Researcher: How does a nanobody hold a surface where greasy and charged groups lie side by side? The target is an Alteromonadales protein containing a methylated-DNA-[protein]-cysteine S-methyltransferase DNA binding domain. Its site mixes helices and loops, with leucines that favor burial and polar groups that are costly to strip of water.

The target sequence is: MIKHVESLSETDKLTPAERIWHTVRLIPPGKVAAYGKIADLAGLPGRARYVGYCLRNLPDSLTLPWHRVLLSSGQIAFKAGTPQAIRQQALLENEHVRVSNNRVNLTEFGWQPSLDVLLHELVF

The starting nanobody is: QLQLVESGGGLVQAGGSMRLSCAASGSIFGKLYGWHRQAPGKQRELVAAIRGSFADWDDSVKGRFTISRDNTKNTVYLQMNSLKVEDTAVYYCARIRRGTKKIYYWGQGTQVTVSS

Predicted structure:
Amino acid sequence: MIKHVESLSETDKLTPAERIWHTVRLIPPGKVAAYGKIADLAGLPGRARYVGYCLRNLPDSLTLPWHRVLLSSGQIAFKAGTPQAIRQQALLENEHVRVSNNRVNLTEFGWQPSLDVLLHELVF
Amino acid sequence: QLQLVESGGGLVQAGGSMRLSCAASGSIFGKLYGWHRQAPGKQRELVAAIRGSFADWDDSVKGRFTISRDNTKNTVYLQMNSLKVEDTAVYYCARIRRGTKKIYYWGQGTQVTVSS
Repeated sequence: MIKHVESLSETDKLTPAERIWHTVRLIPPGKVAAYGKIADLAGLPGRARYVGYCLRNLPDSLTLPWHRVLLSSGQIAFKAGTPQAIRQQALLENEHVRVSNNRVNLTEFGWQPSLDVLLHELVF
Repeated sequence: QLQLVESGGGLVQAGGSMRLSCAASGSIFGKLYGWHRQAPGKQRELVAAIRGSFADWDDSVKGRFTISRDNTKNTVYLQMNSLKVEDTAVYYCARIRRGTKKIYYWGQGTQVTVSS
């Protein structure tokens, strides 16, 4: 039962895109997450394609660690050998994330959000 | 109005296992849920939390307890293994909402008693 509830203020609500951007911002250096896992944490389960859309349509004023977001296989979503895939690999390797054959080992480098993230940092 | 109904508590011998269930009256999909416990004379403390496919645990229960959910049944579970007398408490399920303030929606609790 709601006992000490203030109604949610309009200023506390984030749009779906804002939830995705906020969630991606929380991925620590040296860790990675699949598009589907980002969607899940953002309260938008099943919306992995929408995560991709939001990252491709990032406002110029925002800087986010988009390079830490991968396919569920651990593969970089850009085709191997393209400038975008090469740049993403370089950014990941600078954070000591091993990339081999356009792929990252999600067991080794996958982000596991802590209690602090689950309880406090996801503000939605 | 959200209602949370805990079940599965009772008496168990140390070393035993028990599974608690928390049935929600609405969808749990993508929402943050936690199991808390309150031992006699102590403050209520978080045991584990889950949002979507991501979960984490308090150090005191890590490796022994597992939090999970079934989105089709709108139910959150706490599997407790290798139970100790120190795990004796009333266990509460909570829906946790975050805005400017953290808001908890509590169930009524279920007693877990671990005998030596």

Modeller: All structures and outcomes here are computed predictions, untested by experiment. Numbering is sequential along each chain and follows no antibody scheme. Each step is compared with the baseline, the best design so far.

Researcher: Is the effect on affinity of lysine in place of the binder's Thr100, in CDR3, positive, negative or null?

Modeller: Negative, as predicted. Neither version has a reliable pose, so contacts cannot explain it. Threonine stays.

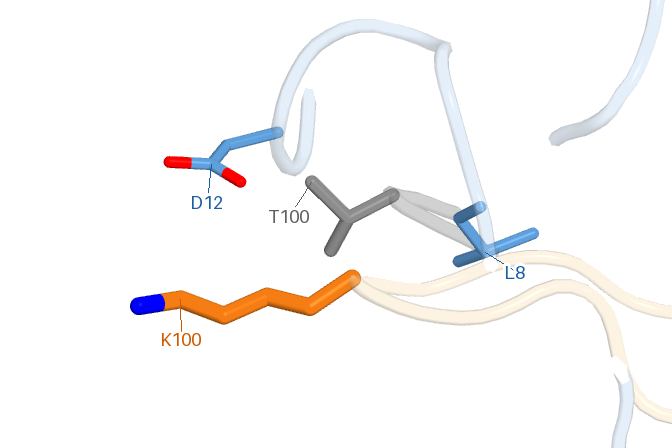
Lysine (orange) in place of Thr100 (gray), with target Leu8 and Asp12 (blue) and the old binder overlaid on the new pose. The close-ups each come from a single predicted structure, whose polar contacts are dashed; the description keeps to bonds found in a majority of the models.

Researcher: Does arginine in place of Thr100 strengthen binding?

Modeller: No, predicted binding gets weaker. The placement remains uncertain, though both results suggest that a long, positive side chain is unhelpful here.

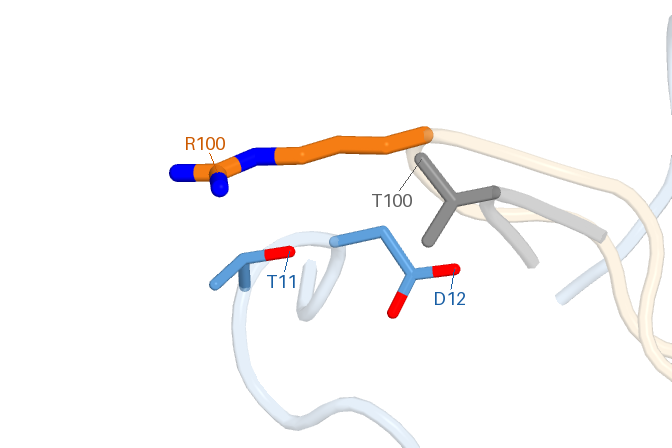
Arginine in place of Thr100, with target Thr11 and Asp12.

Researcher: Is tryptophan in place of Ser53, in CDR2, harmful or helpful?

Modeller: Harmful, the prediction suggests. With no dependable pose before or after, the cause is unclear, and the starting design remains the baseline.

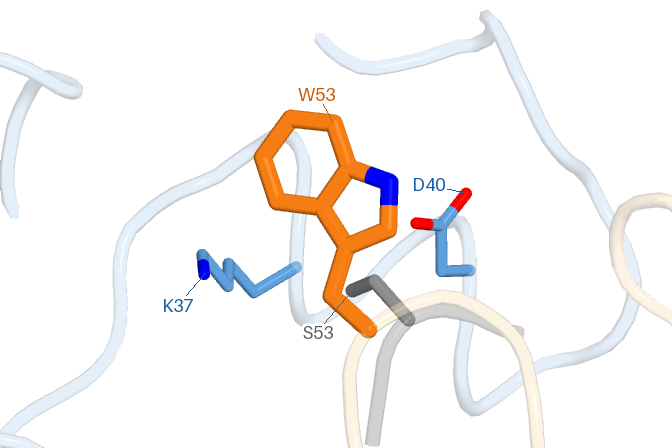
Tryptophan in place of Ser53, with target Lys37 and Asp40.

Researcher: With glutamine in place of Trp57, in CDR2, does the variant retain, exceed or fall short of baseline binding?

Modeller: It is predicted to exceed it by far, and becomes the baseline. A defined pose now emerges, with Gln57 just brushing the target's Leu115. So slight a contact is unlikely to explain the gain; removing the bulky ring may be what lets the binder settle.

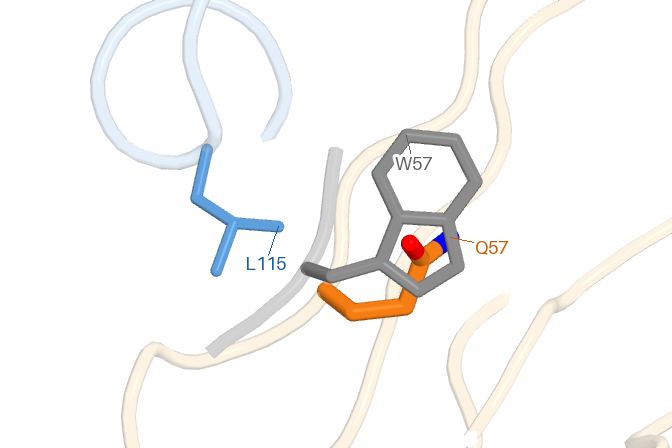
Glutamine in place of Trp57, with target Leu115.

Researcher: Is arginine in place of Ser53 likely to make the binder stickier?

Modeller: No, it is expected to be less sticky. Serine hydrogen-bonds to the target's Asp40, partly through backbone. Arginine instead forms a salt bridge with Asp40 and bonds to the target's Gly36 backbone. Binder Phe54 gains packing on Asp40, while binder Arg98 loses it on target Phe124. Since tryptophan also fares worse, this position probably suits a small residue.

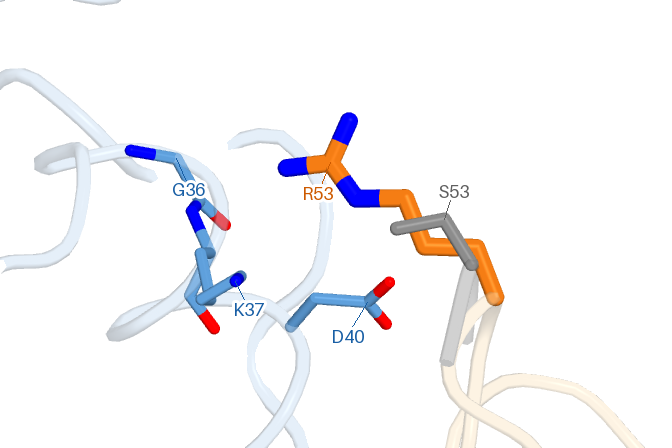
Arginine in place of Ser53, with target Gly36, Lys37 and Asp40.

Researcher: With aspartate in place of Phe54, in CDR2, would the binder lose grip?

Modeller: No, its modelled grip stays about the same. Both residues rest against the target's Lys37, Leu41 and Pro113, and aspartate adds a salt bridge to Lys37. Losses elsewhere, including binder Ser53's hydrogen bond to target Asp40, may cancel that gain. The baseline is unchanged.

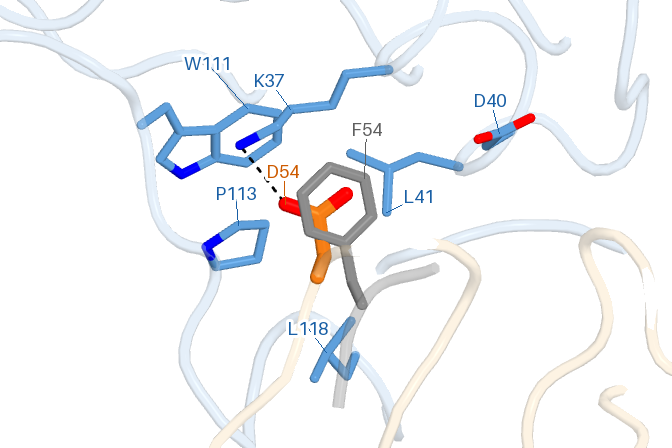
Aspartate in place of Phe54, with target residues including Lys37, Leu41 and Pro113.

Researcher: Is the effect of isoleucine in place of Gln57 positive, negative or null?

Modeller: Negative for predicted affinity. Either residue only grazes the target's Leu115, so direct contacts say little. Glutamine stays, and its advantage over both isoleucine and tryptophan suggests a preference for polarity here.

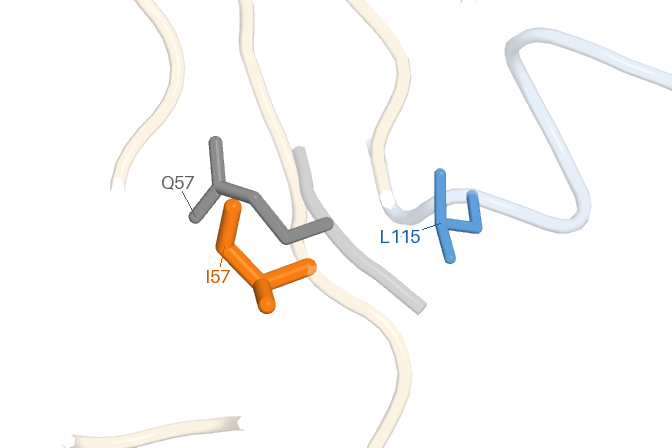
Isoleucine in place of Gln57, with target Leu115.

Researcher: Does tryptophan in place of Asp56, in CDR2, strengthen binding?

Modeller: No, computed binding weakens. Aspartate lies against the target's Ser114 and Leu115 and hydrogen-bonds to the Leu115 backbone. Tryptophan keeps only the packing on Leu115. A carboxylate can accept a bond from a backbone NH where a helix begins, which an indole cannot, and that plausibly explains the loss.

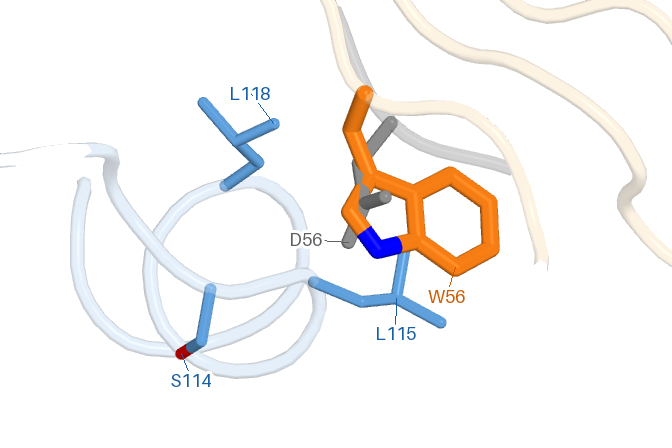
Tryptophan in place of Asp56, with target Ser114, Leu115 and Leu118.

Researcher: Is valine in place of Ile103, in CDR3, harmful or helpful?

Modeller: Harmful, going by the prediction. Isoleucine reaches the target's Leu8, whereas the shorter valine makes no lasting contact. Other contacts rearrange too, with binder Arg98 losing its bond to the target's His120 backbone, so the cost may not be purely local.

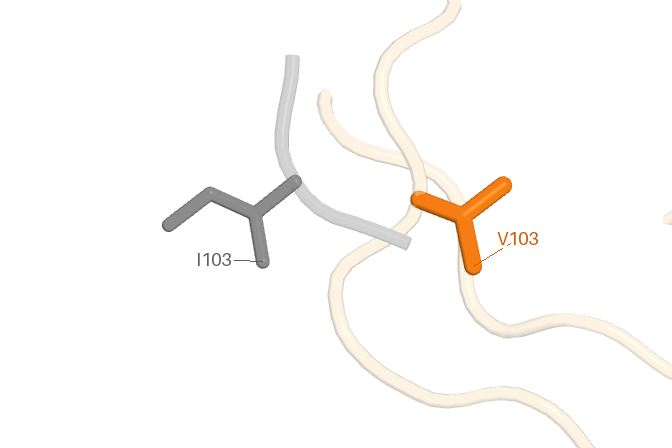
Valine in place of Ile103, with the old binder overlaid on the new pose and no target residue near enough to draw.

Researcher: Does glycine in place of Lys101, in CDR3, retain, exceed or fall short of baseline binding?

Modeller: It roughly retains it in the prediction, and is not carried forward. Lysine skims the target's Ser7; in a shifted pose, glycine skims its Leu119 and His120. The lysine side chain seems to contribute little.

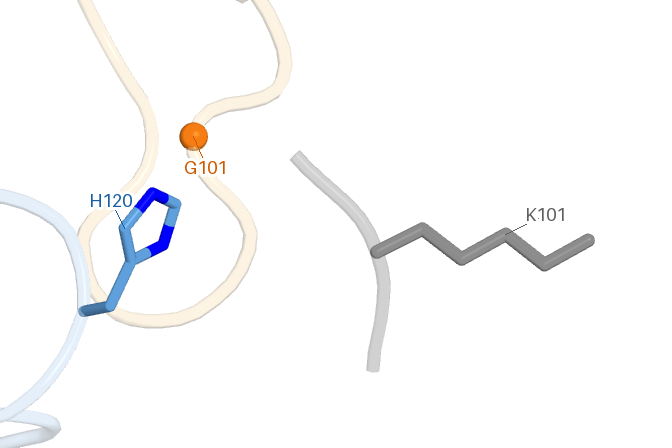
Glycine in place of Lys101, with target His120 and the old binder overlaid on the new pose.

Researcher: Is glycine in place of Arg51, in CDR2, likely to make the binder stickier?

Modeller: No, less sticky, as modelled. Arginine presses against the target's Leu41 and Leu122 and hydrogen-bonds to the backbone of its Leu118 and Phe124. Glycine holds none of these contacts and probably leaves the space unfilled.

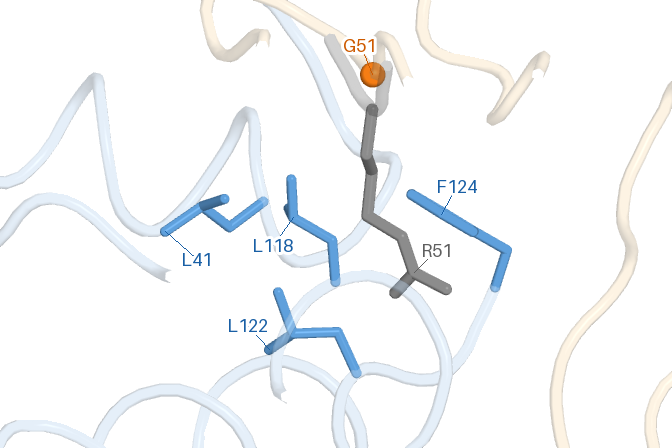
Glycine in place of Arg51, with target Leu41, Leu118, Leu122 and Phe124.

Researcher: Would tyrosine in place of Asp58, in CDR2, cost the binder grip?

Modeller: Yes, its predicted grip loosens. Aspartate hardly meets the target's Leu115, while tyrosine packs against it. The contacts do not explain the decline, but they show that added packing is no guarantee of improvement.

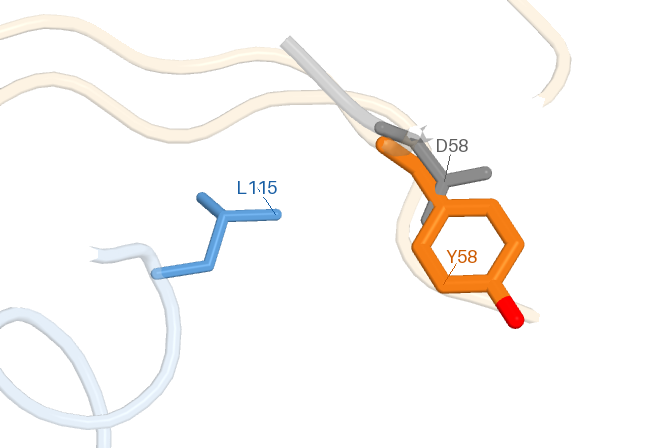
Tyrosine in place of Asp58, with target Leu115.

Researcher: Is the effect of serine in place of Phe54 positive, negative or null?

Modeller: Strongly positive for predicted affinity, so Ser54 joins Gln57 in the baseline. Phenylalanine covers the target's Lys37, Leu41 and Pro113; serine keeps only Pro113, and some packing elsewhere disappears. Contacts alone do not account for the gain. As aspartate merely matches phenylalanine, I infer that being both small and uncharged matters here.

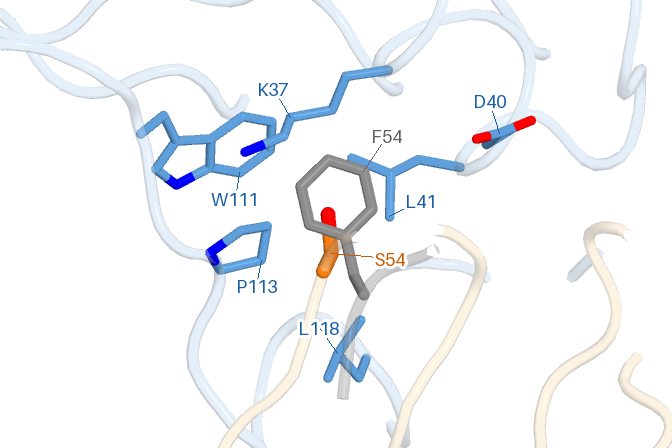
Serine in place of Phe54, with target residues including Lys37, Leu41 and Pro113.

Researcher: Does serine in place of Ala49, in CDR2, strengthen binding?

Modeller: No, predicted binding gets much weaker. Alanine lightly touches the target's Leu115, Leu118 and Leu119, and serine sits against Leu119. Its hydroxyl probably gives up water among leucine side chains that offer no hydrogen bond in return.

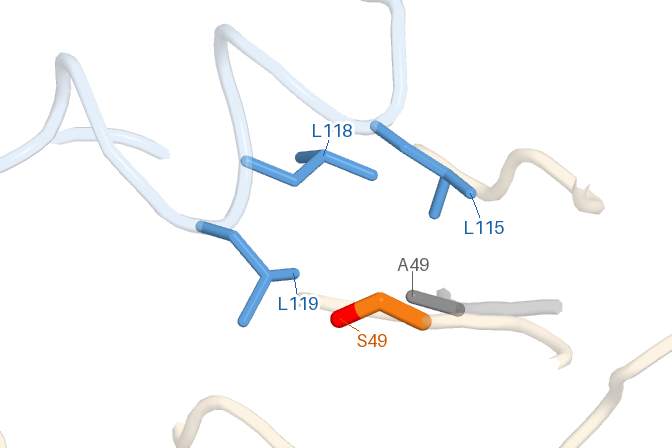
Serine in place of Ala49, with target Leu115, Leu118 and Leu119.

Researcher: Is serine in place of Ile103 harmful or helpful?

Modeller: Neither, by the prediction, so isoleucine stays. In this baseline it only brushes the target's His4, and serine has no persistent contact. The earlier valine replaces an isoleucine that packs against target Leu8, which may be why that substitution costs more.

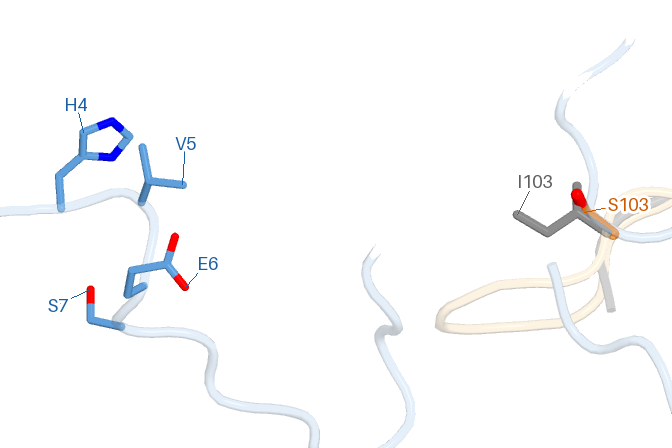
Serine in place of Ile103, with target His4, Val5, Glu6 and Ser7.

Researcher: Does leucine in place of Arg51 retain, exceed or fall short of baseline binding?

Modeller: It exceeds it, as computed, and Leu51 is carried forward. Here arginine packs against the target's Leu41 and bonds to the backbone of Leu41 and Phe124. Leucine nestles against target Asp40 and Leu41, while binder Arg98 takes up a bond to the Leu41 backbone and binder Ile96 meets target Leu119. Together with the glycine result, this suggests that position 51 needs bulk more than charge.

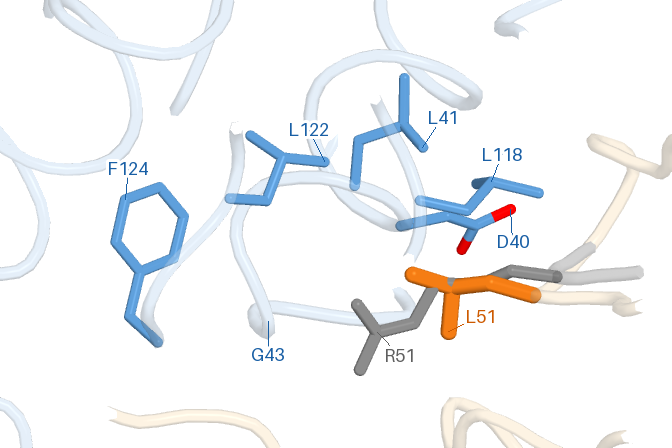
Leucine in place of Arg51, with target residues including Asp40, Leu41 and Phe124.

Researcher: Is threonine in place of Arg98, in CDR3, likely to make the binder stickier?

Modeller: No, expected binding is about unchanged, and arginine stays. It bonds to the target's backbone at Leu41, Leu118 and Phe124 and leans on Leu122. Threonine keeps only the Phe124 bond, but the pose shifts and binder Leu51 gains packing on Phe124, which may compensate.

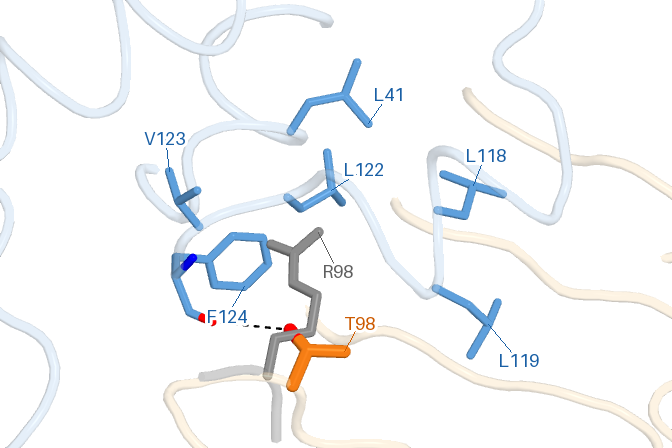
Threonine in place of Arg98, with target residues including Leu41, Leu118, Leu122 and Phe124.

Researcher: With lysine in place of Leu32, in CDR1, would the binder lose grip?

Modeller: Yes, its modelled grip loosens. Lysine preserves leucine's packing on the target's Leu118 and adds bonds to the backbone of Leu118 and Phe124. However, the pose moves, and binder Arg98 loses its bonds to target Leu41 and Phe124 and its packing on Leu122. The two positive side chains may compete for the same backbone oxygens.

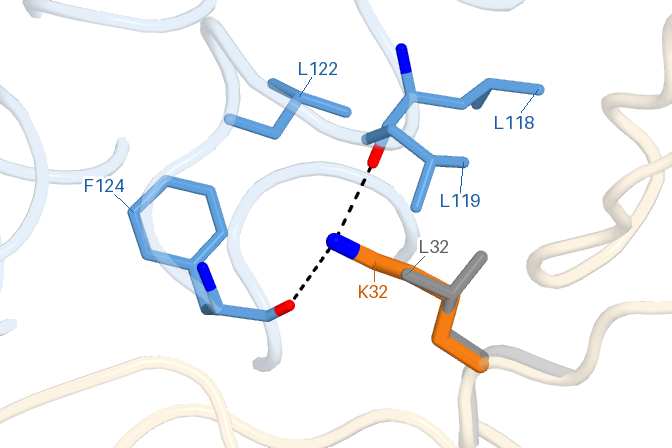
Lysine in place of Leu32, with target Leu118, Leu119, Leu122 and Phe124 and the old binder overlaid on the new pose.

Researcher: Is the effect of arginine in place of Gly52, in CDR2, positive, negative or null?

Modeller: Strongly negative for predicted affinity. Glycine scarcely reaches the target's Asp40; arginine packs there without forming a salt bridge. Binder Leu32 loses its packing on target Leu118, and binder Arg98 trades a bond to the target's Leu41 backbone for one to Leu122. The extra bulk probably disturbs the surrounding fit.

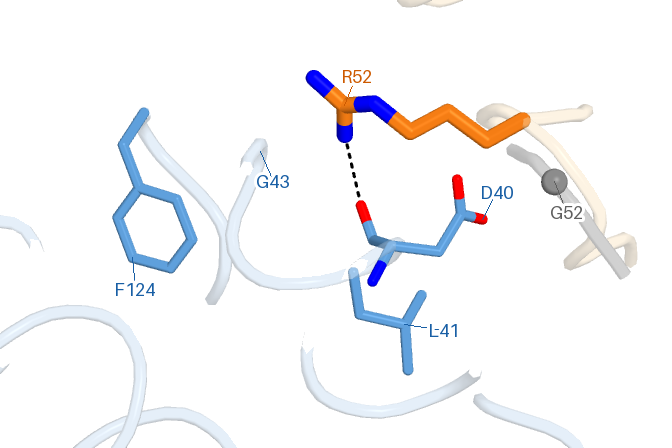
Arginine in place of Gly52, with target Asp40, Leu41, Gly43 and Phe124.

Researcher: Which design comes out best overall?

Modeller: The one with glutamine in place of Trp57, serine in place of Phe54 and leucine in place of Arg51. It ranks far above the start, with a confidently predicted interface.

Its sequence is: QLQLVESGGGLVQAGGSMRLSCAASGSIFGKLYGWHRQAPGKQRELVAAILGSSADQDDSVKGRFTISRDNTKNTVYLQMNSLKVEDTAVYYCARIRRGTKKIYYWGQGTQVTVSS

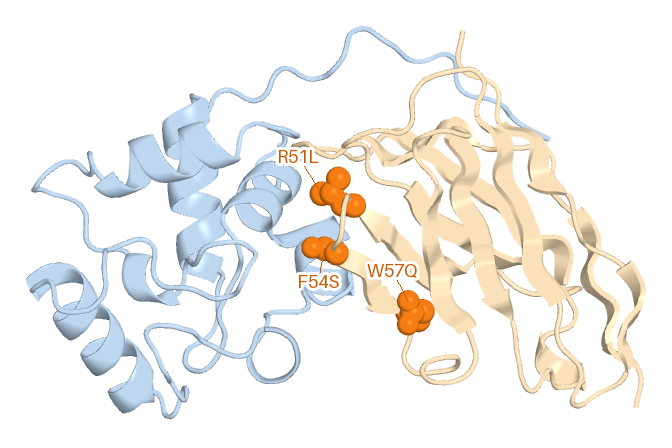
The whole final complex, with the target pale blue, the binder pale orange and side chains that differ from the start as orange spheres.

Researcher: What does this target want from a binder?

Modeller: The predictions favor nonpolar cover for its leucines: binder Leu32 on target Leu118, framework Leu46 on Leu115 and Leu119, Ile96 on Leu119, and Leu51 on Leu41. Polar binder residues engage the target's backbone, with Asp56 at Leu115, Lys102 at Leu119, and Arg98 at Leu41, Leu118 and Phe124, although threonine serves about as well at 98. Binder Arg97 also forms a salt bridge with target Glu6, while binder Phe29, Tyr105 and Gln108 meet target Pro45, Val5 and Met1 respectively, though no step tests those positions.

In CDR2, the predictions favor a small nonpolar residue at 49, aliphatic bulk at 51, glycine at 52, small uncharged residues at 53 and 54, a hydrogen-bond acceptor at 56, polar glutamine at 57 and aspartate at 58. They disfavor a hydroxyl at 49, bulk at 52 or 53, large aromatics at 54 and 56 to 58, and lysine at 32. Across these steps, suitable size and polarity appear to matter more than extra contacts.